# Side-chain swaps in a nanobody designed against a bacterial DUF3791 domain-containing protein

Target, a bacterial DUF3791 domain-containing protein: MSKISFVSFCIEYYAKHIGKTSDEVYELFKREKVIELLESDYDDLHGMGMEYLMQFIDEYLGVA

Starting nanobody, numbered sequentially along the chain: QVQLVESGGGSVQAGGSLRLSCAASGRTFIVRSMAWFRQAPGKERENVAVIKRGDGSTYYAESVKGRFTISRDNAKNTVYLQMNSLKPEDTAVYYCAALRPLRRDITDPSSYKYWGQGTQVTVSS

The two are predicted to dock like this:
């Protein structure tokens, strides 16, 4: 899986997770620098289950 | 892309105190457990203290328990190490480090992704 595909999957799954559109989540991730986080930590994150990834993003955004 | 810059090192006499600071760039500081390591000449780098993300729980190496205190200020993206009752064996280069996501082996240097340049602490008898 590429970094681009990984980030796209995270956007799509997080949109389902919080009940928003993928466009809204992309703007949120861009504004809050979640994309940079996912790219920089790709090697540690891309093999993890989506439930853990959604919680990780929640904690980063301060909603956990 | 976390950059870490240590400060506060110097020379003190045994029994003295120093406070180290580690300024971190970037917002990813908040999601990372942070640690101090040290390396004396001819020795391997060893963990001194860890402060975890989230609840801020702490871990200390036995050799520094009760003398050193790790803390963090998320508003300033800064980690501190308060070192009291210093001993000559505390002489070392001290490094600030940021943990890789979801690593459980918090005392192993290989678990840490970002490192500062180090700051020298020298304790004279």
């Amino acid at each position: 899986m590429s970094k681009i595909s990984f980030v796209s999957f995270c956007i799509e799954y997080y949109a389902k997770h919080i009940g928003k559109t993928s466009d809204e989540v992309y703007e949120l991730f861009k504004r809050e620098k979640v994309i940079e986080l996912l790219e920089s930590d790709y090697d540690d994150l891309h093999g993890m289950g989506m439930e853990y990834l959604m919680q990780f993003i929640d904690e980063y955004l301060g909603v956990a | 892309q976390v950059q870490l810059v240590e400060s506060g090192g110097g020379s003190v006499q045994a029994g003295g105190s120093l406070r180290l600071s580690c300024a971190a760039s970037g917002r990813t500081f908040i999601v990372r457990s942070m640690a101090w390591f040290r390396q004396a000449p001819g020795k391997e780098r060893e963990n001194v203290a860890v402060i975890k993300r989230g609840d801020g729980s702490t871990y200390y190496a036995e050799s520094v328990k009760g003398r050193f205190t790790i803390s963090r200020d998320n508003a300033k993206n800064t980690v501190y190490l308060q070192m009291n009752s210093l001993k000559p064996e505390d002489t070392a280069v001290y490094y600030c480090a940021a943990l890789r996501p979801l690593r459980r082996d918090i005392t192993d240097p290989s678990s840490y992704k970002y490192w500062g340049q180090g700051t020298q602490v020298t304790v004279s008898s």

All structures and changes in binding described here were predicted by computation, and none was measured.

## Step 1. Positions 30 and 102

The first step paired p.Ile30Val in the binder's CDR1 loop with p.Leu102Gly in CDR3. Ile30 had no lasting contact with the target, while Leu102 lay against target Met48.

The calculation favored the pair, which became the best design so far. Val30 grazed target Glu59 and Tyr60, and the backbone of Gly102 formed a hydrogen bond with target Tyr52. Removing the side chain may have let the loop approach Tyr52, although either swap could account for the gain.

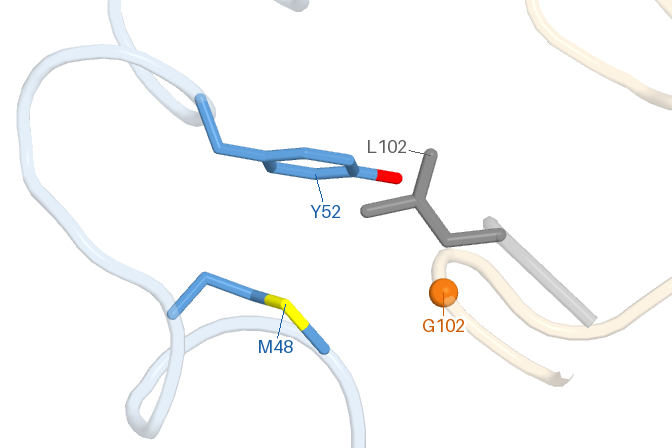
The p.Leu102Gly swap near target Met48 and Tyr52, with the old side chain in gray, the new residue in orange and target residues in blue. Each close-up shows one of several predicted models, with close polar atoms joined by dashes; some don't hold up in repeat predictions, and the text doesn't count them.

## Step 2. Positions 32, 33 and 52

Next came p.Arg32Tyr, p.Ser33Asp and p.Lys52Leu. Binder Arg32 formed a salt bridge with target Asp41; binder Ser33 and Lys52 made no persistent contact.

This combination was strongly favored by the calculation and was carried forward as the best design so far. Tyr32 both hydrogen-bonded to Asp41 and rested against it, while the other new residues stayed out of contact. Binder Arg27 gave up a salt bridge with target Glu32 and engaged target Leu37 and Ser40, and binder Gly26 gained a backbone hydrogen bond to target Lys33. The ring may have reseated CDR1, but its contribution was not isolated.

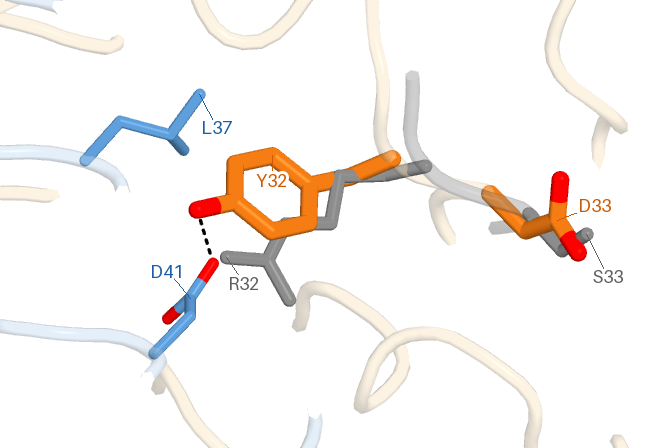
The p.Arg32Tyr and p.Ser33Asp swaps, with target Leu37 and Asp41.

## Step 3. Positions 27, 53 and 101

This step combined p.Arg27Asp, p.Arg53Val and p.Pro101Leu. Arg27 lay along target Lys33, Leu37 and Tyr60 and hydrogen-bonded to Ser40. Arg53, in CDR2, formed a salt bridge with target Glu59, and Pro101 nestled among target Asp41, Asp44, Leu45 and Phe56.

The calculation strongly disfavored the variant and could not place it reliably on the target. Losing two positive charges and adding a negative one probably suited this acidic surface poorly.

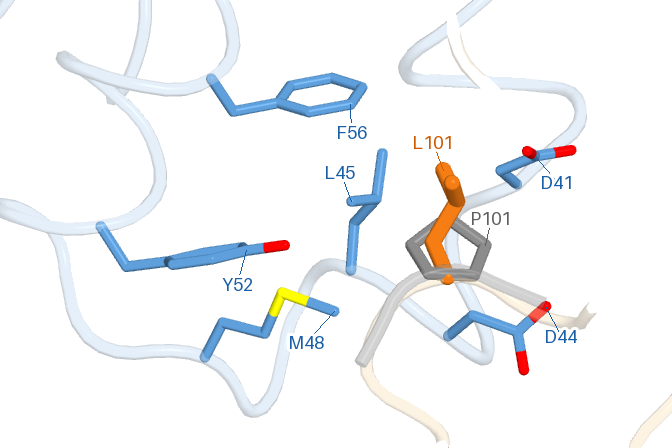
The p.Pro101Leu swap among target Asp41, Asp44, Leu45, Met48, Tyr52 and Phe56.

## Step 4. Positions 53, 102 and 103

The swaps were p.Arg53Ile, p.Gly102Leu and p.Arg103Ile. Arg53 paired with target Glu59, the Gly102 backbone bonded to target Tyr52, and Arg103 had no stable partner.

The result was heavily disfavored, with no dependable binding geometry. Isoleucine could not replace the salt bridge. Leucine at 102 had been accommodated in the starting design, so its return was not an obvious explanation on its own.

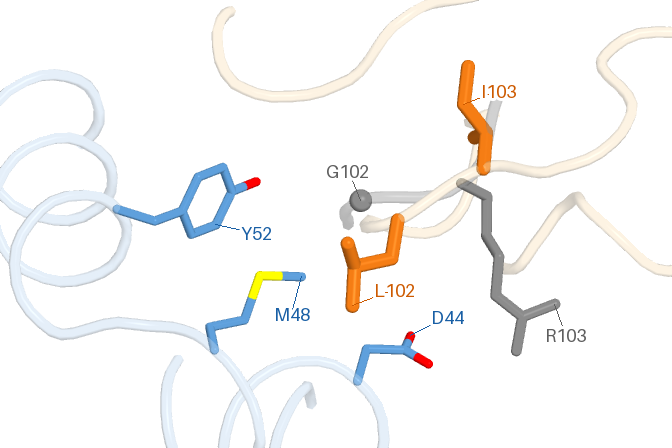
The p.Gly102Leu and p.Arg103Ile swaps beside target Asp44, Met48 and Tyr52.

## Step 5. Positions 32 and 101

Here p.Tyr32Val accompanied p.Pro101Asn. Both original residues touched target Asp41, and Pro101 also reached target Asp44, Leu45 and Phe56.

The calculation disfavored this pair by a wide margin and left its placement uncertain. Valine lacks tyrosine's reach and hydroxyl group, and asparagine may have fitted poorly beside the nonpolar Leu45 and Phe56.

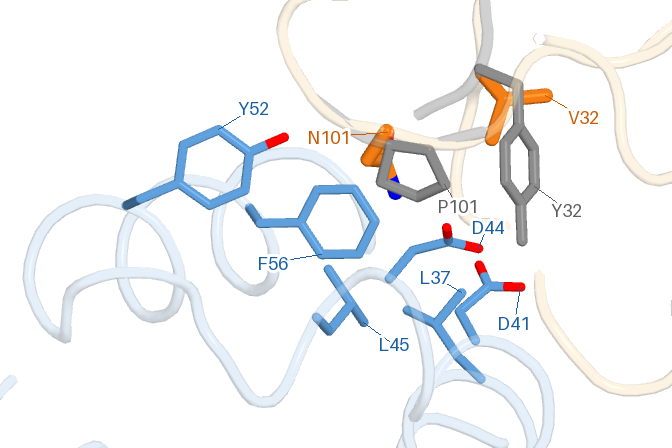
The p.Pro101Asn and p.Tyr32Val swaps, overlaid on the earlier design's pose near target Leu37, Asp41, Asp44 and Phe56.

## Step 6. Positions 32 and 100

The binder received p.Tyr32His and p.Arg100Tyr. Tyr32 hydrogen-bonded to target Asp41, while Arg100 lay against target Asp44 and formed a salt bridge with it.

Relative to the best design so far, the variant was strongly disfavored, and no trustworthy complex emerged. The shorter histidine might not have reached Asp41, and a neutral tyrosine could not balance the charge of Asp44.

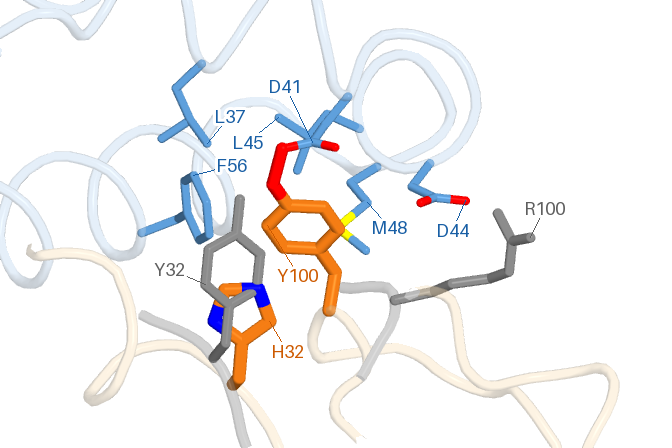
The p.Arg100Tyr and p.Tyr32His swaps, with target Leu37, Asp41, Asp44 and Met48.

## Step 7. Positions 27 and 31

Two CDR1 swaps followed, p.Arg27Ile and p.Val31His. Arg27 spanned target Lys33, Leu37, Ser40 and Tyr60, and Val31 sat against target Phe56, Glu59 and Tyr60.

These were sharply disfavored by the calculation, which found no convincing orientation. Isoleucine offered no hydrogen bond to Ser40, and the larger, more polar histidine may have crowded the aromatic patch.

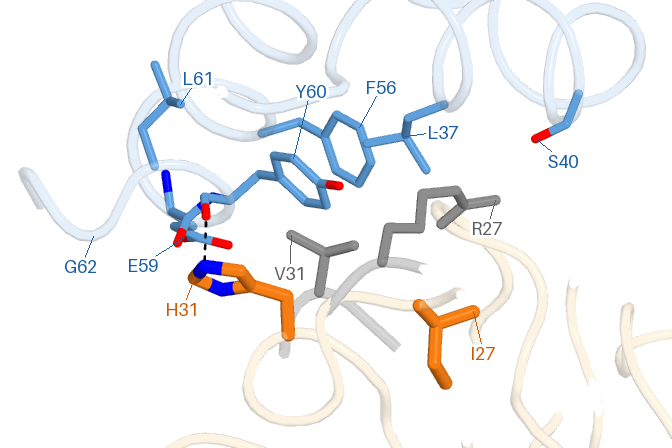
The p.Val31His and p.Arg27Ile swaps near target Leu37, Ser40, Phe56, Glu59 and Tyr60.

## Step 8. Positions 27 and 53

Threonine replaced two arginines through p.Arg27Thr and p.Arg53Thr. The first had reached target Ser40 and its neighbors, and the second had paired with target Glu59.

The calculation weighed heavily against the change, and the arrangement of the complex was unresolved. Threonine can form hydrogen bonds, but it probably lacked the length and charge these sites called for.

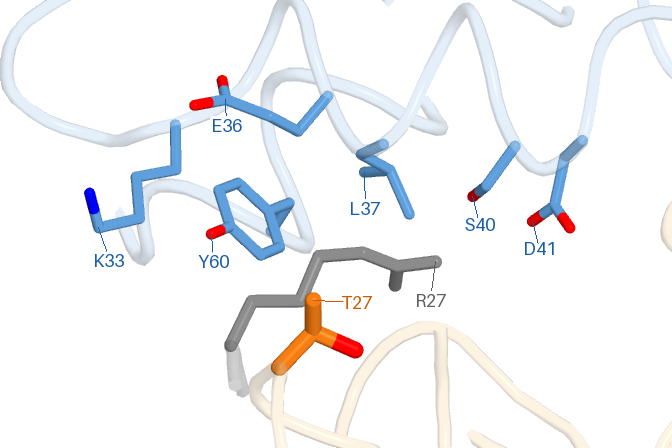
The p.Arg27Thr swap, with target Lys33, Leu37, Ser40 and Tyr60.

## Step 9. Positions 26 and 27

This step introduced p.Gly26Val and p.Arg27Trp. The Gly26 backbone hydrogen-bonded to target Lys33, which Arg27 also touched along with target Leu37, Ser40 and Tyr60.

The pair was strongly disfavored and could not be positioned with confidence. Valine restricts the backbone shapes open to glycine, and a rigid tryptophan may have been unable to follow arginine's path across the surface.

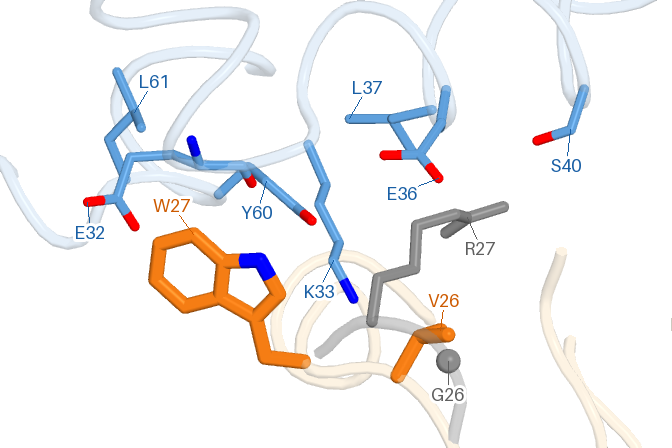
The p.Arg27Trp and p.Gly26Val swaps, overlaid on the earlier design's pose beside target Lys33, Leu37, Ser40 and Tyr60.

## Step 10. Positions 101, 102 and 114

CDR3 took p.Pro101Trp, p.Gly102Val and p.Tyr114Lys. Pro101 and Gly102 met the target around Leu45, Tyr52 and Phe56. Tyr114 leaned on target Asp41 and hydrogen-bonded to both it and Ser40.

A large setback followed: the calculation disfavored the variant and gave it no reliable placement. Added bulk may have overfilled the space at the loop, and a new positive charge near Asp41 did not rescue the combination.

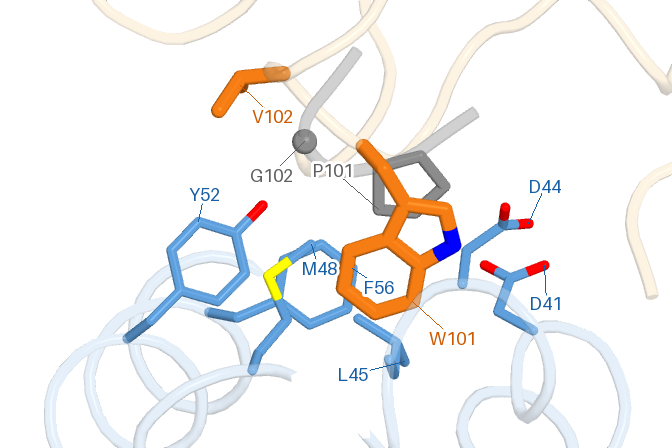
The p.Pro101Trp and p.Gly102Val swaps, overlaid on the earlier design's pose among target Asp44, Leu45, Met48, Tyr52 and Phe56.

## Step 11. Positions 32 and 53

The next swaps, p.Tyr32Asn and p.Arg53His, replaced the binder's partners for target Asp41 and Glu59, respectively.

The calculation strongly disfavored them, leaving the mode of binding unclear. Both replacements were polar but shorter, and histidine is mostly uncharged at neutral pH. Polarity alone was probably insufficient to hold these acidic residues.

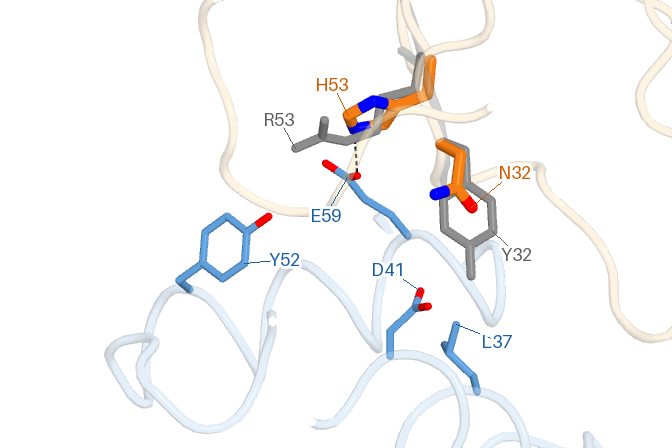
The p.Arg53His and p.Tyr32Asn swaps near target Leu37, Asp41, Tyr52 and Glu59.

## Step 12. Positions 32 and 103

With p.Tyr32Arg, the starting residue returned, accompanied by p.Arg103Gly. Tyr32 had rested on and hydrogen-bonded to target Asp41; Arg103 had no regular contact.

This variant was strongly disfavored against the best design so far. Arg32 restored the salt bridge with Asp41, and Gly103 stayed out of contact. Binder Arg27 swung back to target Glu32, leaving Leu37 and Ser40, and binder Gly26 lost its bond to target Lys33. This reversal of step 2 suggested that tyrosine helped seat CDR1, though the swap at 103 may also have mattered.

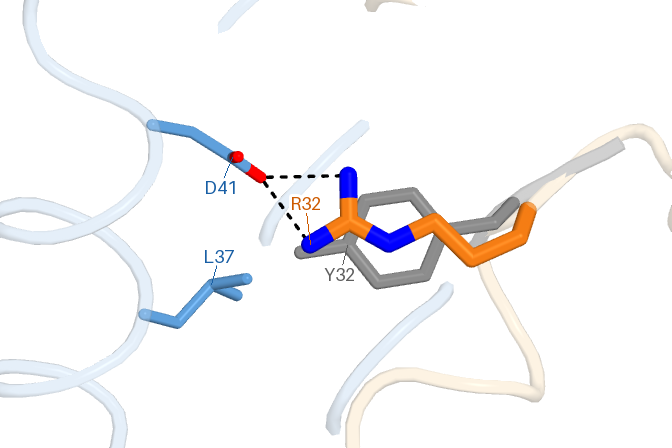
The p.Tyr32Arg swap, with target Leu37 and Asp41.

## Step 13. Positions 26 and 27

Two conservative swaps were made, p.Gly26Ser and p.Arg27Lys. Gly26 bonded through its backbone to target Lys33, and Arg27 contacted target Lys33, Leu37, Ser40 and Tyr60.

Despite their similarity to the originals, they were heavily disfavored by the calculation. Ser26 made no lasting contact, while Lys27 kept Tyr60 and formed a salt bridge with target Glu32. Binder Thr28 gained contact with Leu37, but binder Tyr114 lost its bond to Ser40 and its close fit against target Asp41. Preserving charge was apparently not enough to preserve the arrangement.

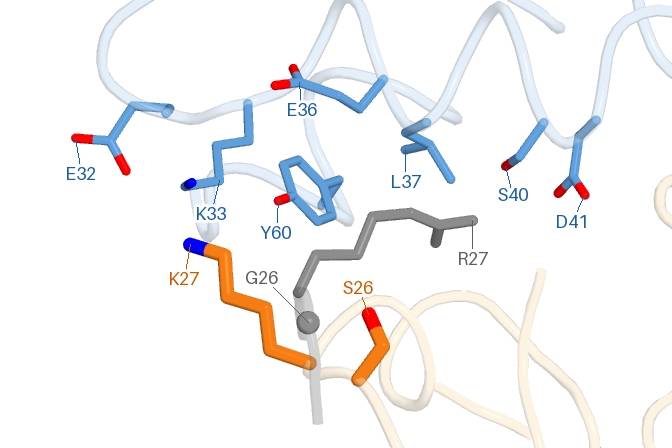
The p.Arg27Lys and p.Gly26Ser swaps near target Glu32, Lys33, Leu37, Ser40 and Tyr60.

## Step 14. Positions 101, 103 and 114

This step joined p.Pro101Val, p.Arg103Lys and p.Tyr114Ser. Pro101 fitted between the target's aspartates and its Leu45 and Phe56, Arg103 lacked a fixed partner, and Tyr114 engaged target Ser40 and Asp41.

The calculation disfavored the set by a large margin and settled on no credible complex. Valine approximates proline's size without its backbone constraint, and serine's hydroxyl probably fell short of where tyrosine's had reached.

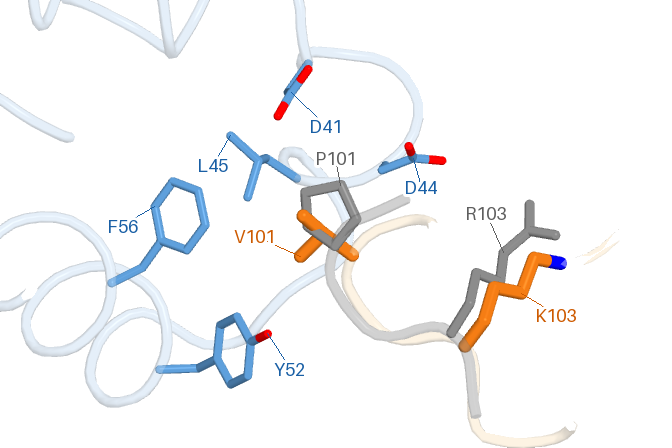
The p.Pro101Val and p.Arg103Lys swaps, with target Asp41, Asp44, Leu45, Tyr52 and Phe56.

## Step 15. Positions 28 and 114

Next, p.Thr28Asn was paired with p.Tyr114Pro. Thr28 touched target Tyr60, and Tyr114 hydrogen-bonded to target Ser40 and Asp41.

The outcome was strongly disfavored, with the binder's position in doubt. Proline could supply neither side-chain hydrogen bond and may have distorted the base of CDR3, while asparagine lacked threonine's methyl group.

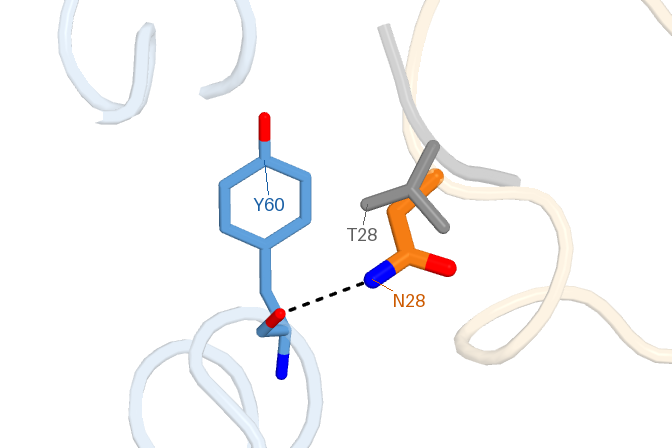
The p.Thr28Asn swap beside target Tyr60.

## Step 16. Positions 26 and 28

The swaps p.Gly26Ser and p.Thr28Val altered residues that contacted target Lys33 and Tyr60, respectively.

Small as they were, the calculation strongly disfavored them and offered no secure placement. Valine closely matches threonine's shape, so the contacts did not readily explain the loss. Serine at 26, shared with step 13, was a possible but unproven cause.

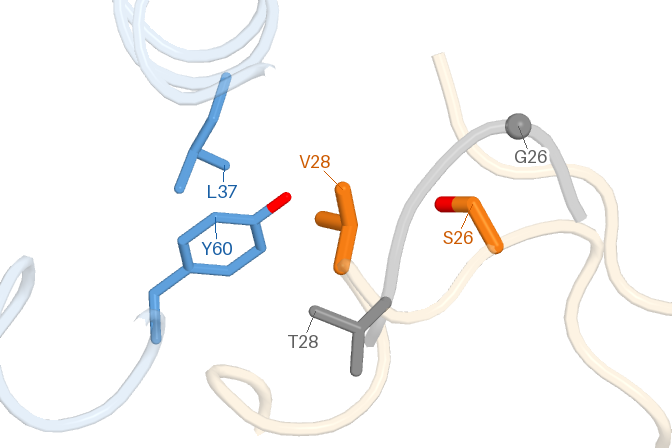
The p.Thr28Val and p.Gly26Ser swaps, with target Leu37 and Tyr60.

## Step 17. Positions 27, 28 and 30

CDR1 received p.Arg27Trp, p.Thr28Leu and p.Val30Met. All the original residues touched target Tyr60, and Arg27 also reached target Lys33, Leu37 and Ser40.

This more hydrophobic loop was heavily disfavored and had no well-defined position on the target. Larger side chains may have competed for room around Tyr60, in addition to the loss of arginine's charge.

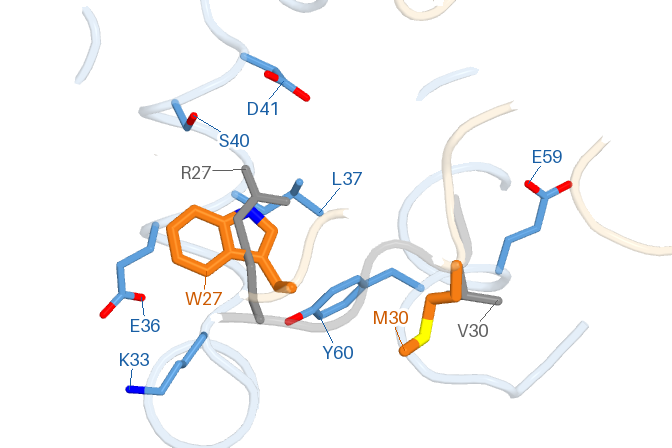
The p.Arg27Trp and p.Val30Met swaps near target Lys33, Leu37, Ser40, Glu59 and Tyr60.

## Step 18. Positions 113 and 114

Amide side chains entered through p.Lys113Gln and p.Tyr114Asn. Lys113 formed salt bridges with target Asp41 and Asp44 and a hydrogen bond to the backbone of Ser40. Tyr114 also engaged Ser40 and Asp41.

The calculation came out strongly against the pair, without a reliable model of the complex. Neutral amides probably could not replace lysine's charge or tyrosine's broad ring at this acidic patch.

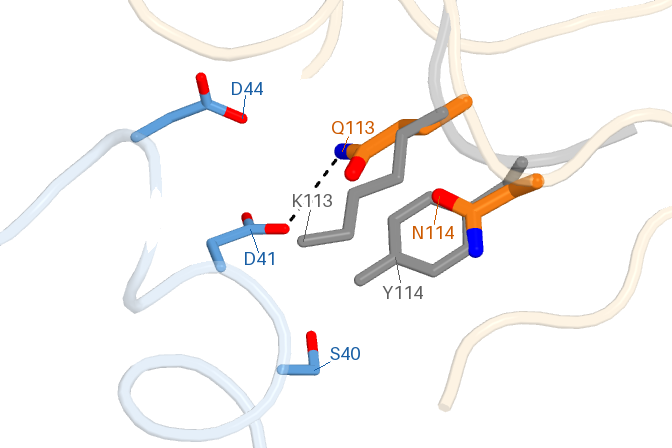
The p.Lys113Gln and p.Tyr114Asn swaps beside target Ser40, Asp41 and Asp44.

## Step 19. Positions 101 and 102

This step combined p.Pro101Gln with p.Gly102Leu. Pro101 lay among target Asp41, Asp44, Leu45 and Phe56, and the Gly102 backbone bonded to target Tyr52.

The variant was strongly disfavored by the calculation, and its orientation remained uncertain. Replacing both proline and glycine may have changed the loop shape that supported these contacts.

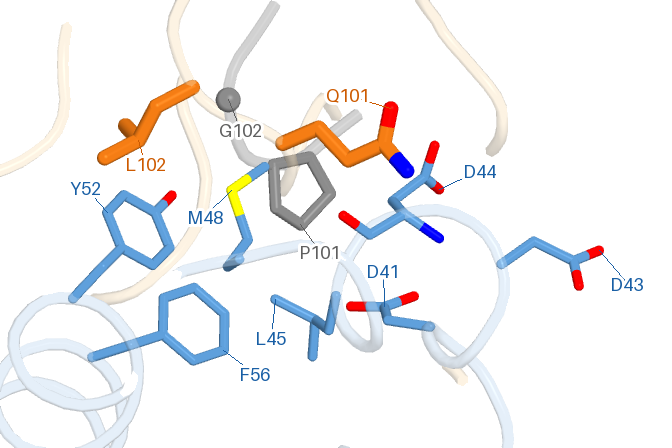
The p.Pro101Gln and p.Gly102Leu swaps, overlaid on the earlier design's pose near target Asp44, Leu45, Met48, Tyr52 and Phe56.

## The resulting design

The overall best was the design from step 2, carrying p.Ile30Val, p.Arg32Tyr, p.Ser33Asp, p.Lys52Leu and p.Leu102Gly. It was strongly favored over the starting nanobody, and its interface was predicted with moderate confidence.

Final sequence: QVQLVESGGGSVQAGGSLRLSCAASGRTFVVYDMAWFRQAPGKERENVAVILRGDGSTYYAESVKGRFTISRDNAKNTVYLQMNSLKPEDTAVYYCAALRPGRRDITDPSSYKYWGQGTQVTVSS

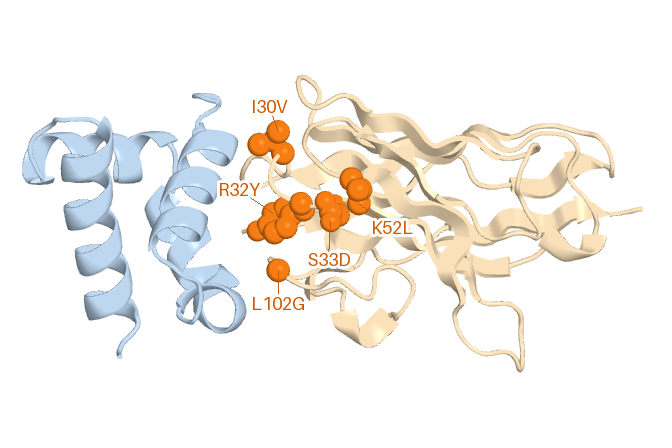
The final complex, with the target in pale blue, the binder in pale orange and side chains that differ from the start as orange spheres.

## What the predictions favor against this target

Because swaps were always made together, these preferences are inferred from combinations.

At the target's acidic residues, the predictions favored long, positive binder side chains: Lys113 for Asp41 and Asp44, Arg100 for Asp44, and Arg53 for Glu59. They also favored tyrosines at binder positions 32 and 114, whose rings lay against Asp41 while their hydroxyl groups could supply hydrogen bonds.

On the nonpolar surface, they favored compact binder residues: Thr28, Val30 and Val31 around target Tyr60, and Pro101 against target Leu45 and Phe56. Glycines at binder positions 26 and 102 offered backbone hydrogen bonds to target Lys33 and Tyr52, and binder Arg27 had the reach to span Leu37, Ser40 and Tyr60.

The predictions argued against neutralizing the interface's positive residues, shortening its tyrosines, enlarging its compact residues or replacing its glycines and proline. They also gave no reason to pursue every possible salt bridge, since designs pairing binder position 27 with target Glu32, or binder Arg32 with target Asp41, fell well behind the final design.